User: The target is prebacteriocin from Schleiferilactobacillus.

Target sequence: MNTKEKKLFQALDQAYMDPDVKKDPSLTAMIEENAEVLNASDSNDAYIHAVANLANGISQYYLTHRGVPEVLMSIYQLIKADIPEAHVDADYYRKKAEAIGLSFFPVIFH

Starting binder: QDLDEEIEFIMSQIRFLFVKDNGLSAEELKAELSDDELIALAKKARKLLKDNPGMTVKEAAKKVLQ

In silico complex, binder last:
């Protein structure tokens, strides 16, 4: 596991114990799934997959709940430079937001 | 003493697995696993990794928690 993957895993471990995260099964599930993505492979693809999943999950939670626990915002700041520029189908997320009546952050649509 | 990055990473793997498998709160974690115990488990896991080159950190963490 490279340095970026180790740092991300350590941040997920810290977030997993946060009281606001523990209250919400959707947040604990997101952390568990991506910790397992990092542990399943040492490849850069595993890191980028976890980064994309976390960026999407944190952004969606933020928009739906009008905020997110600070530890998850810290994770977003940790990974934001590594979010693939074209990793997300912008039309997919725009259409999903329209279907459920949410507006996304510009980072999701670009 | 200052811990190196490898021990800190192994500690995070052990702590994550322990909390997940036992459904612990942060308070329950403090009651069940002290920092000194966690450090000792991480050092034991590091020795397992050194002695078993094909072993993953997750596997070593599982073994020291048995």

All structures and binding outcomes here are computer predictions, not measurements.

The first design makes E6K and E8K in the binder's first helix. E6 has no steady target contact, and E8 only grazes target Q10. Do these changes make the association less stable?

Expert: Yes, it is predicted to be far less stable, so the starting binder remains the reference. The lysines touch no more than the glutamates do, and binder K58 even gains a salt bridge to target E36. The contacts don't explain the loss, though added positive charge near target K6 may be unfavorable.

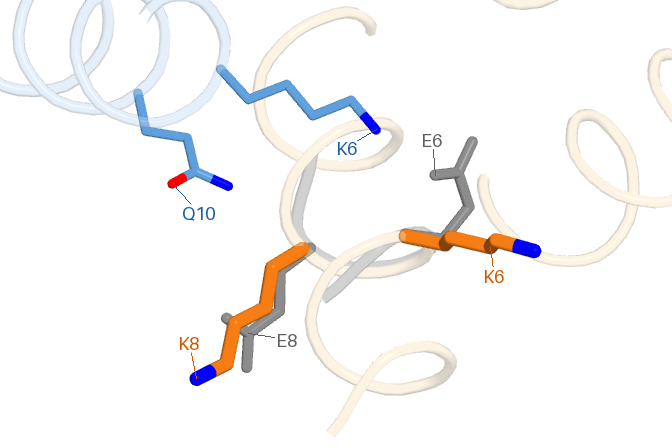
E8K and E6K with target K6 and Q10; in close-ups, old side chains are gray, new ones orange and target residues blue. Here and below, any dashes link polar atoms that lie close in one sampled model; the text goes by what most predictions agree on, which may be fewer bonds.

User: Next come Q13K, V19M and L24I. Q13 packs against target F9 and hydrogen-bonds to N39, V19 rests on target Y16 and M17, and L24, in a loop, makes a backbone hydrogen bond to target K22. True or false: binding changes very little.

Expert: False; predicted binding deteriorates sharply, and the binder cannot be placed with confidence. Lysine may be a poor substitute for glutamine's neutral amide, but the three changes can't be separated.

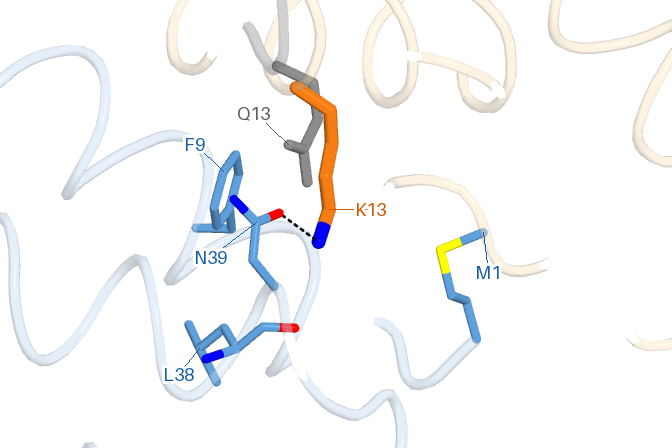
Q13K with target M1, F9, L38 and N39.

User: Do S12P, F16D and K58E reduce binding? S12 sits against target F9, Q10 and D13. F16 packs against target F9, D13, Y16, E32 and A35, with a backbone hydrogen bond to D13. K58, in the fourth helix, touches target N39.

Expert: Yes, predicted binding falls steeply, and no reliable pose emerges. Proline tends to disrupt helices, and aspartate replaces a well-packed ring with negative charge near target D13 and E32. Either could plausibly undo the interface.

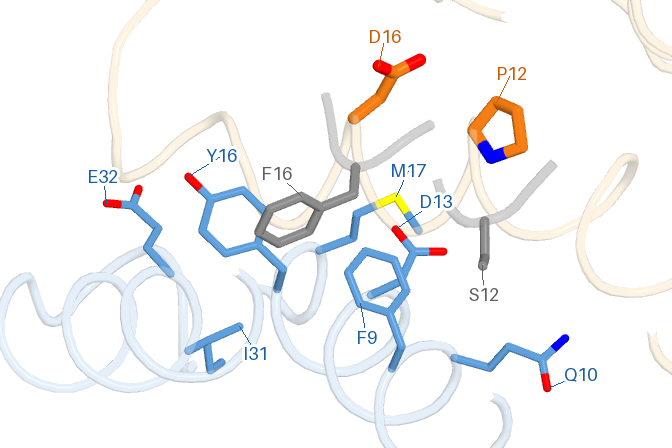
F16D and S12P overlaid on the reference pose, with target F9, Q10, D13, Y16 and E32.

User: Another design combines E6S, V19R and K58E. E6 is clear of the target, V19 lies on target Y16 and M17, and K58 meets N39. Is the association less stable?

Expert: Yes, far less in the prediction. R19 keeps target Y16 and forms a salt bridge with E32 but leaves M17, while S6 and E58 merely brush target Q10 and N39, respectively. The pose shifts: binder E5 pairs with target K6, but binder F16 loses D13 and S12 loses Q10. The new salt bridges apparently don't make up for the disturbed packing.

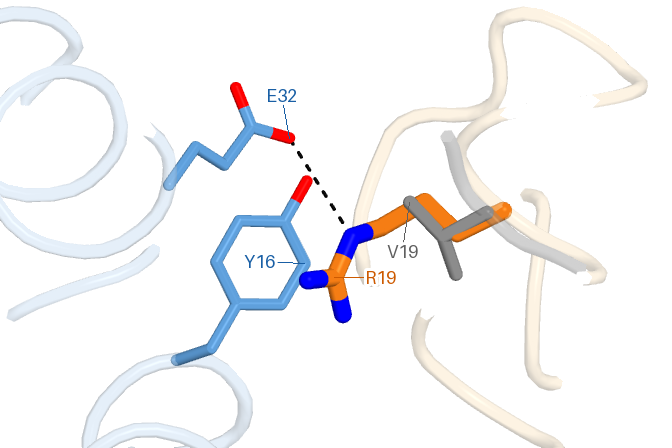
V19R with target Y16 and E32, the reference binder overlaid on this design's pose.

User: Now take V19M and K58E, again replacing the valine on target Y16 and M17 and the lysine by N39. True or false: binding stays much like the reference's.

Expert: False; predicted binding improves, and this design becomes the reference, carrying both changes forward. M19 and E58 keep the same partners, binder A26 gains target M17, and binder F16 loses its packing against D13. Methionine's longer, flexible side chain may fit the nonpolar patch better, though E58 could also contribute. K58E now looks a less likely cause of the previous design's loss.

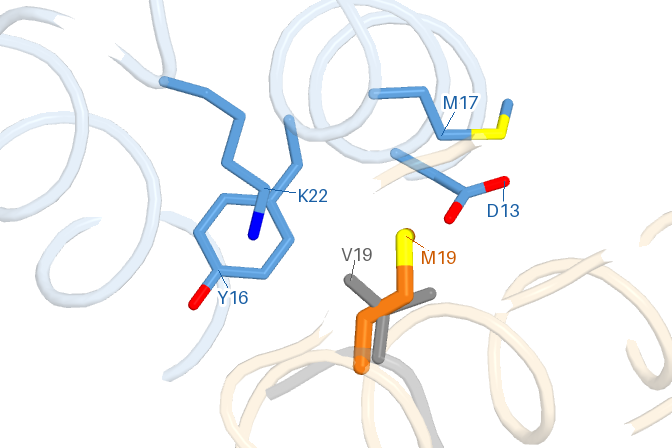
V19M with target D13, Y16, M17 and K22.

User: What about F9Y, S12R and Q13R? Binder F9 packs against target M1, K6, F9 and Q10. S12 lies against target F9, Q10 and D13, and Q13 against F9 and N39. Do they reduce binding?

Expert: Yes, the predicted reduction is large, and the binder's position becomes uncertain. Two long, charged arginines may crowd the area around target F9, although the tyrosine could share the blame.

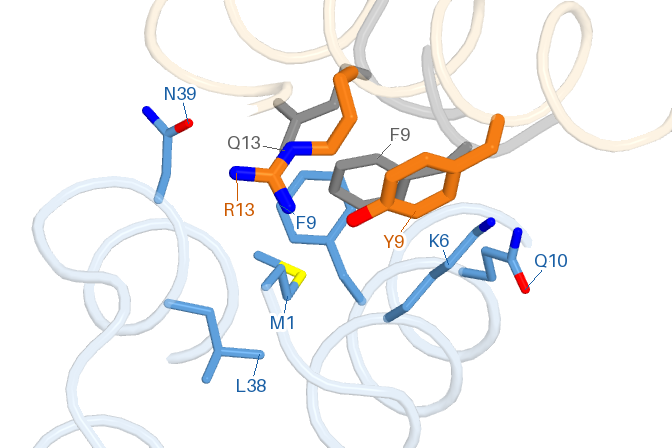
F9Y and Q13R with target M1, K6, F9, Q10 and N39.

User: The next design makes F9E, S12H and F16L. All three old residues touch target F9, with binder F9 also reaching M1, K6 and Q10, S12 reaching Q10 and D13, and F16 reaching Y16, E32 and A35. Does the association become less stable?

Expert: Yes, it is expected to be much less stable, with no dependable pose. Removing both phenyl rings while enlarging the serine between them probably spoils the fit around target F9.

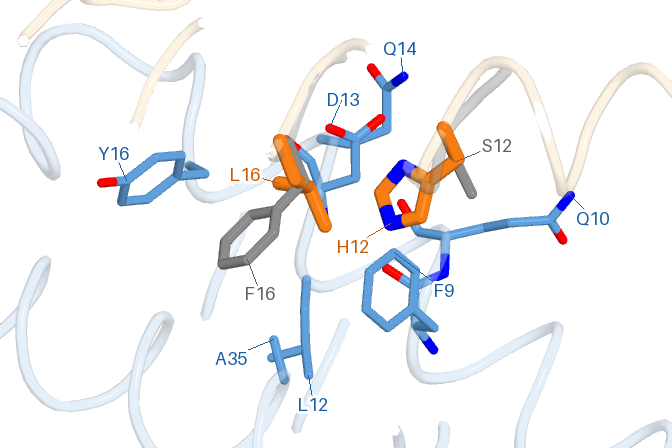
F16L and S12H overlaid on the reference pose, with target F9, Q10, D13, Y16 and A35.

User: Consider E8Q and S12L. E8 skims target Q10, and S12 is tucked against target F9, Q10 and D13. True or false: these make little difference to binding.

Expert: False; computed binding deteriorates greatly. The binder adopts a different pose, with Q8 hydrogen-bonding to target Y76 and K80, and L12 against target S59 and I83. Leucine may be too bulky for the serine's place at the original site.

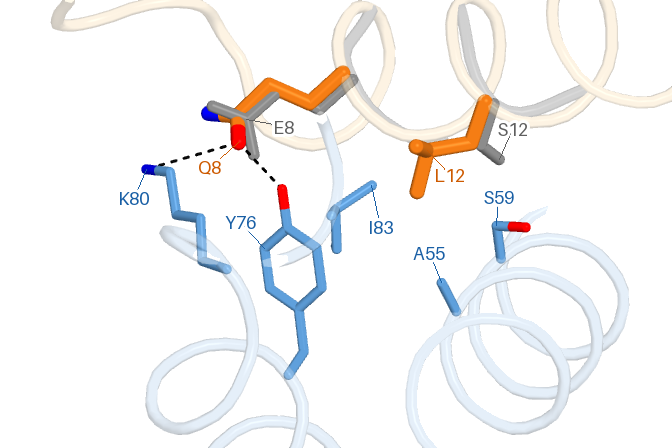
S12L and E8Q with target S59, Y76, K80 and I83, the reference binder overlaid on this design's pose.

User: Do F16Y, E32K and K63I reduce binding? F16 packs against target F9, Y16, E32 and A35 and has the backbone hydrogen bond to D13. Binder E32 and K63, in the second and fourth helices, make no steady target contact.

Expert: No, they increase predicted binding, and all three pass into the new reference. Binder Y16 keeps the four packing partners, though the backbone hydrogen bond is absent here. K32 and I63 stay off the target. Tyrosine may suit this partly polar spot by keeping the ring and adding a hydroxyl, but its effect isn't isolated.

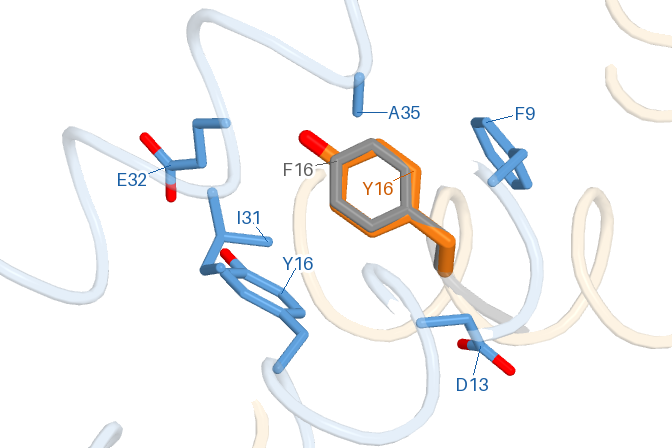
F16Y with target F9, D13, Y16, E32 and A35.

User: I7L and V57A alter the first and fourth helices, where neither old residue has a lasting target contact. Do they destabilize the association?

Expert: No, predicted stability is about the same, and the reference stands. L7 and A57 also stay clear of the target, so these modest nonpolar swaps probably leave the binding face intact.

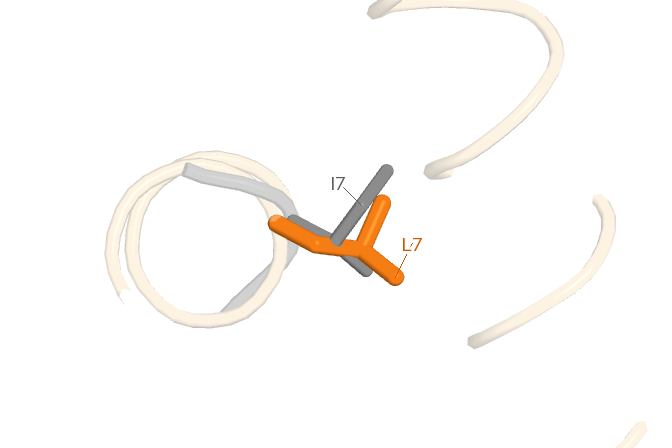
I7L, with no target residue close enough to draw.

User: Next are E5D, L38F and L49T. E5 lightly touches target Q10, while the two leucines, in the third helix, have no steady target contact. True or false: binding changes very little.

Expert: False; predicted binding deteriorates, and the changes are dropped. D5 still grazes Q10, and F38 and T49 remain off the target, so the contacts offer no explanation. Aspartate and threonine favor helices less than the residues they replace, which might unsettle the binder's fold.

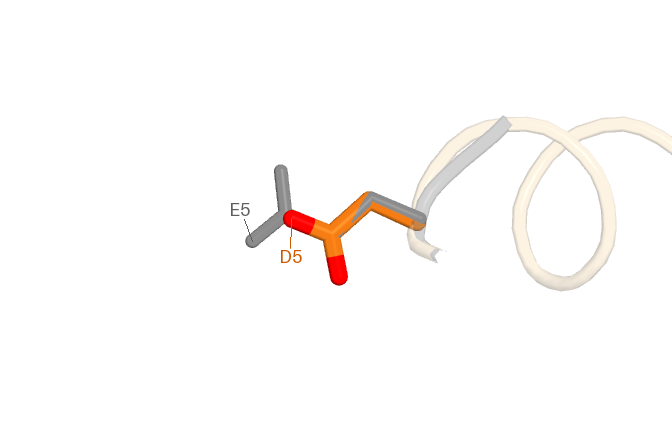
E5D, with no target residue near enough to show.

User: Does E8Q with L17A reduce binding? E8 brushes target Q10, and L17, in the first helix, makes no consistent target contact.

Expert: No, predicted binding holds, and the reference is unchanged. Q8 still brushes Q10 and A17 stays clear, though binder Y16 loses contact with target E32. Since E8Q is tolerated here, S12L is the likelier cause of the loss when those two are paired.

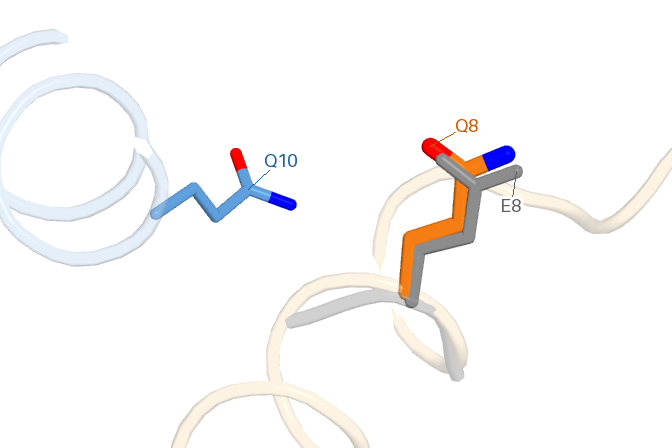
E8Q with target Q10.

User: Another design joins E8Q, L29F and V57A. E8 is at the edge of target Q10, L29 in the second helix just reaches target M17, and V57 is off the target. Is the association less stable?

Expert: No, it is predicted to be more stable, and this becomes the reference with all three changes. Q8 still grazes Q10, and neither F29 nor A57 has a steady target contact, so the contacts don't account for the gain. E8Q and V57A each appear in a neutral design, which points tentatively to F29, perhaps through packing within the binder.

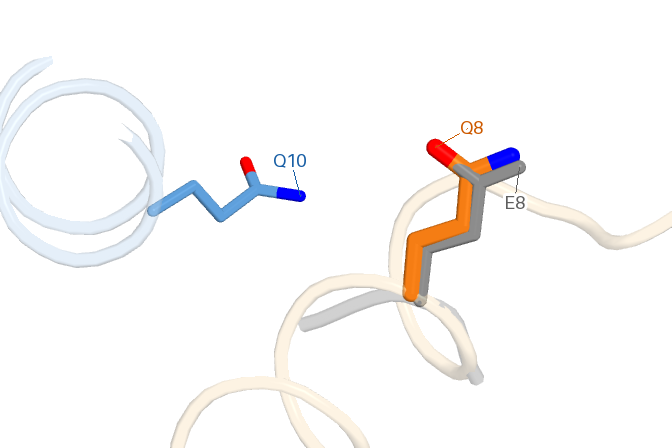
E8Q beside target Q10.

User: Now F9Y, Y16F and M19A. Binder F9 covers target M1, K6, F9 and Q10. Binder Y16 covers target F9, Y16, E32 and A35, with a backbone hydrogen bond to D13 in this reference. M19 lies on target Y16 and M17. True or false: binding is barely affected.

Expert: False; modelled binding deteriorates sharply. All three positions keep their partners, and binder R15 and F29 gain packing against target D13 and M17, respectively. The partners alone don't explain the drop, but alanine presumably covers much less of the patch than methionine, and the two hydroxyl changes may also matter.

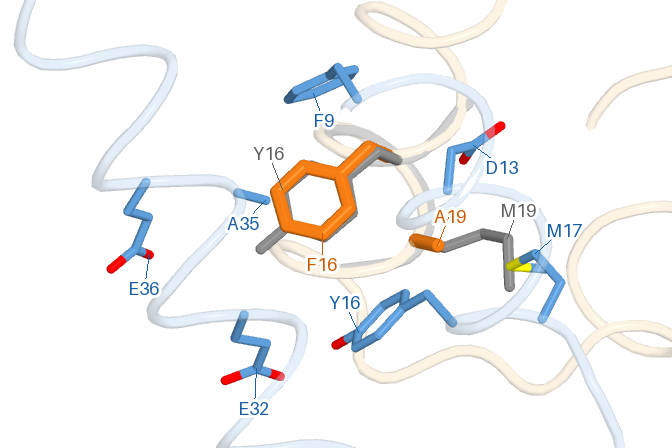
Y16F and M19A with target F9, D13, Y16, M17, E32 and A35.

User: Do F9Y and M19L reduce binding? Again, binder F9 sits on target M1, K6, F9 and Q10, and M19 on target Y16 and M17.

Expert: Yes, they reduce predicted binding, though less severely. Y9 loses target Q10, L19 keeps both partners, and binder R15 gains packing against D13. The hydroxyl may be unwelcome at position 9, or branched leucine may fit less well than methionine.

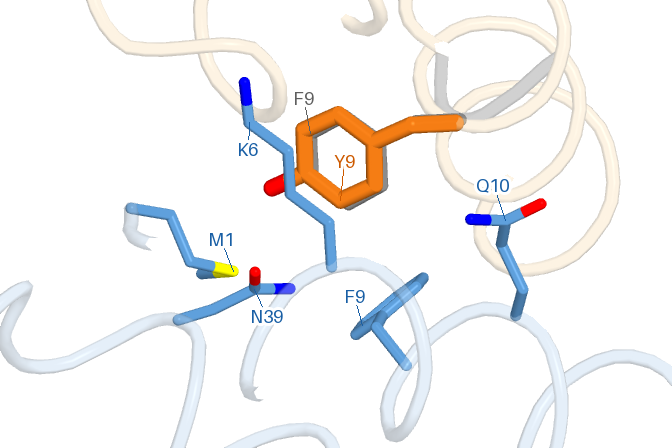
F9Y with target M1, K6, F9, Q10 and N39.

User: Take F9A and Y16F. Binder F9 touches target M1, K6, F9 and Q10, and binder Y16 touches target F9, D13, Y16, E32 and A35. Does the association become less stable?

Expert: Yes, far less, according to the prediction. A9 reaches only target K6. F16 keeps its packing but lacks the backbone hydrogen bond to D13, while binder S12 gains a hydrogen bond to that residue. Losing the ring at position 9 is the likely main cost, though Y16F may add to it.

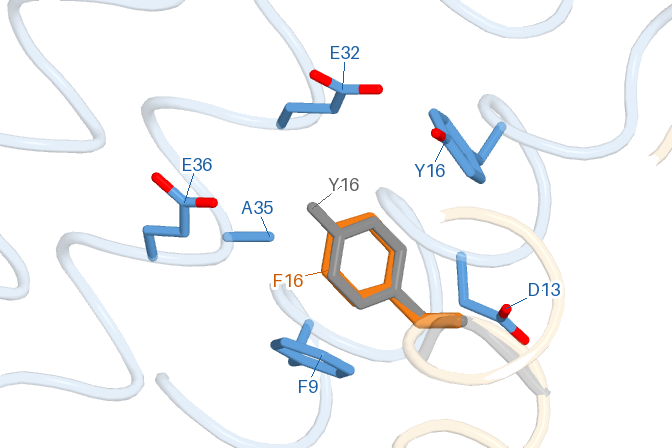
Y16F with target F9, D13, Y16, E32 and A35.

User: Which design is best overall, and what does this target want from a binder?

Expert: The best carries E8Q, F16Y, V19M, L29F, E32K, V57A, K58E and K63I. It is predicted to bind far better than the start, with a confidently modelled interface.

Final sequence: QDLDEEIQFIMSQIRYLFMKDNGLSAEEFKAKLSDDELIALAKKARKLLKDNPGMTAEEAAKIVLQ

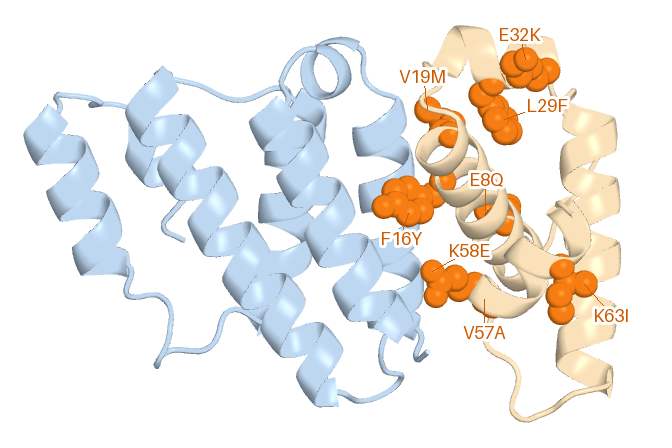
The final complex, with the target pale blue, the binder pale orange and side chains that differ from the start as orange spheres.

The predictions favor a binder whose first helix lays two aromatic rings against the target: phenylalanine at 9, on target M1, K6, F9 and Q10, and tyrosine at 16, on target F9, Y16, E32 and A35. Between them they favor a small serine at 12 and a neutral glutamine at 13, hydrogen-bonded to target N39. Methionine is preferred at 19, covering target Y16 and M17.

Around this core, binder R15 forms a salt bridge with target D13, K20 packs against target Y16, L24 makes a backbone hydrogen bond to K22, A26 touches M17, and E58 touches N39.

Because the changes come in groups, these preferences are inferences. The predictions argue against losing either ring, adding a hydroxyl at 9, placing proline or bulk at 12, putting a charge at 13, 16 or 19, and introducing lysines at 6 and 8 together. Extra salt bridges do not by themselves improve predicted binding, and changes away from the interface can move it in either direction.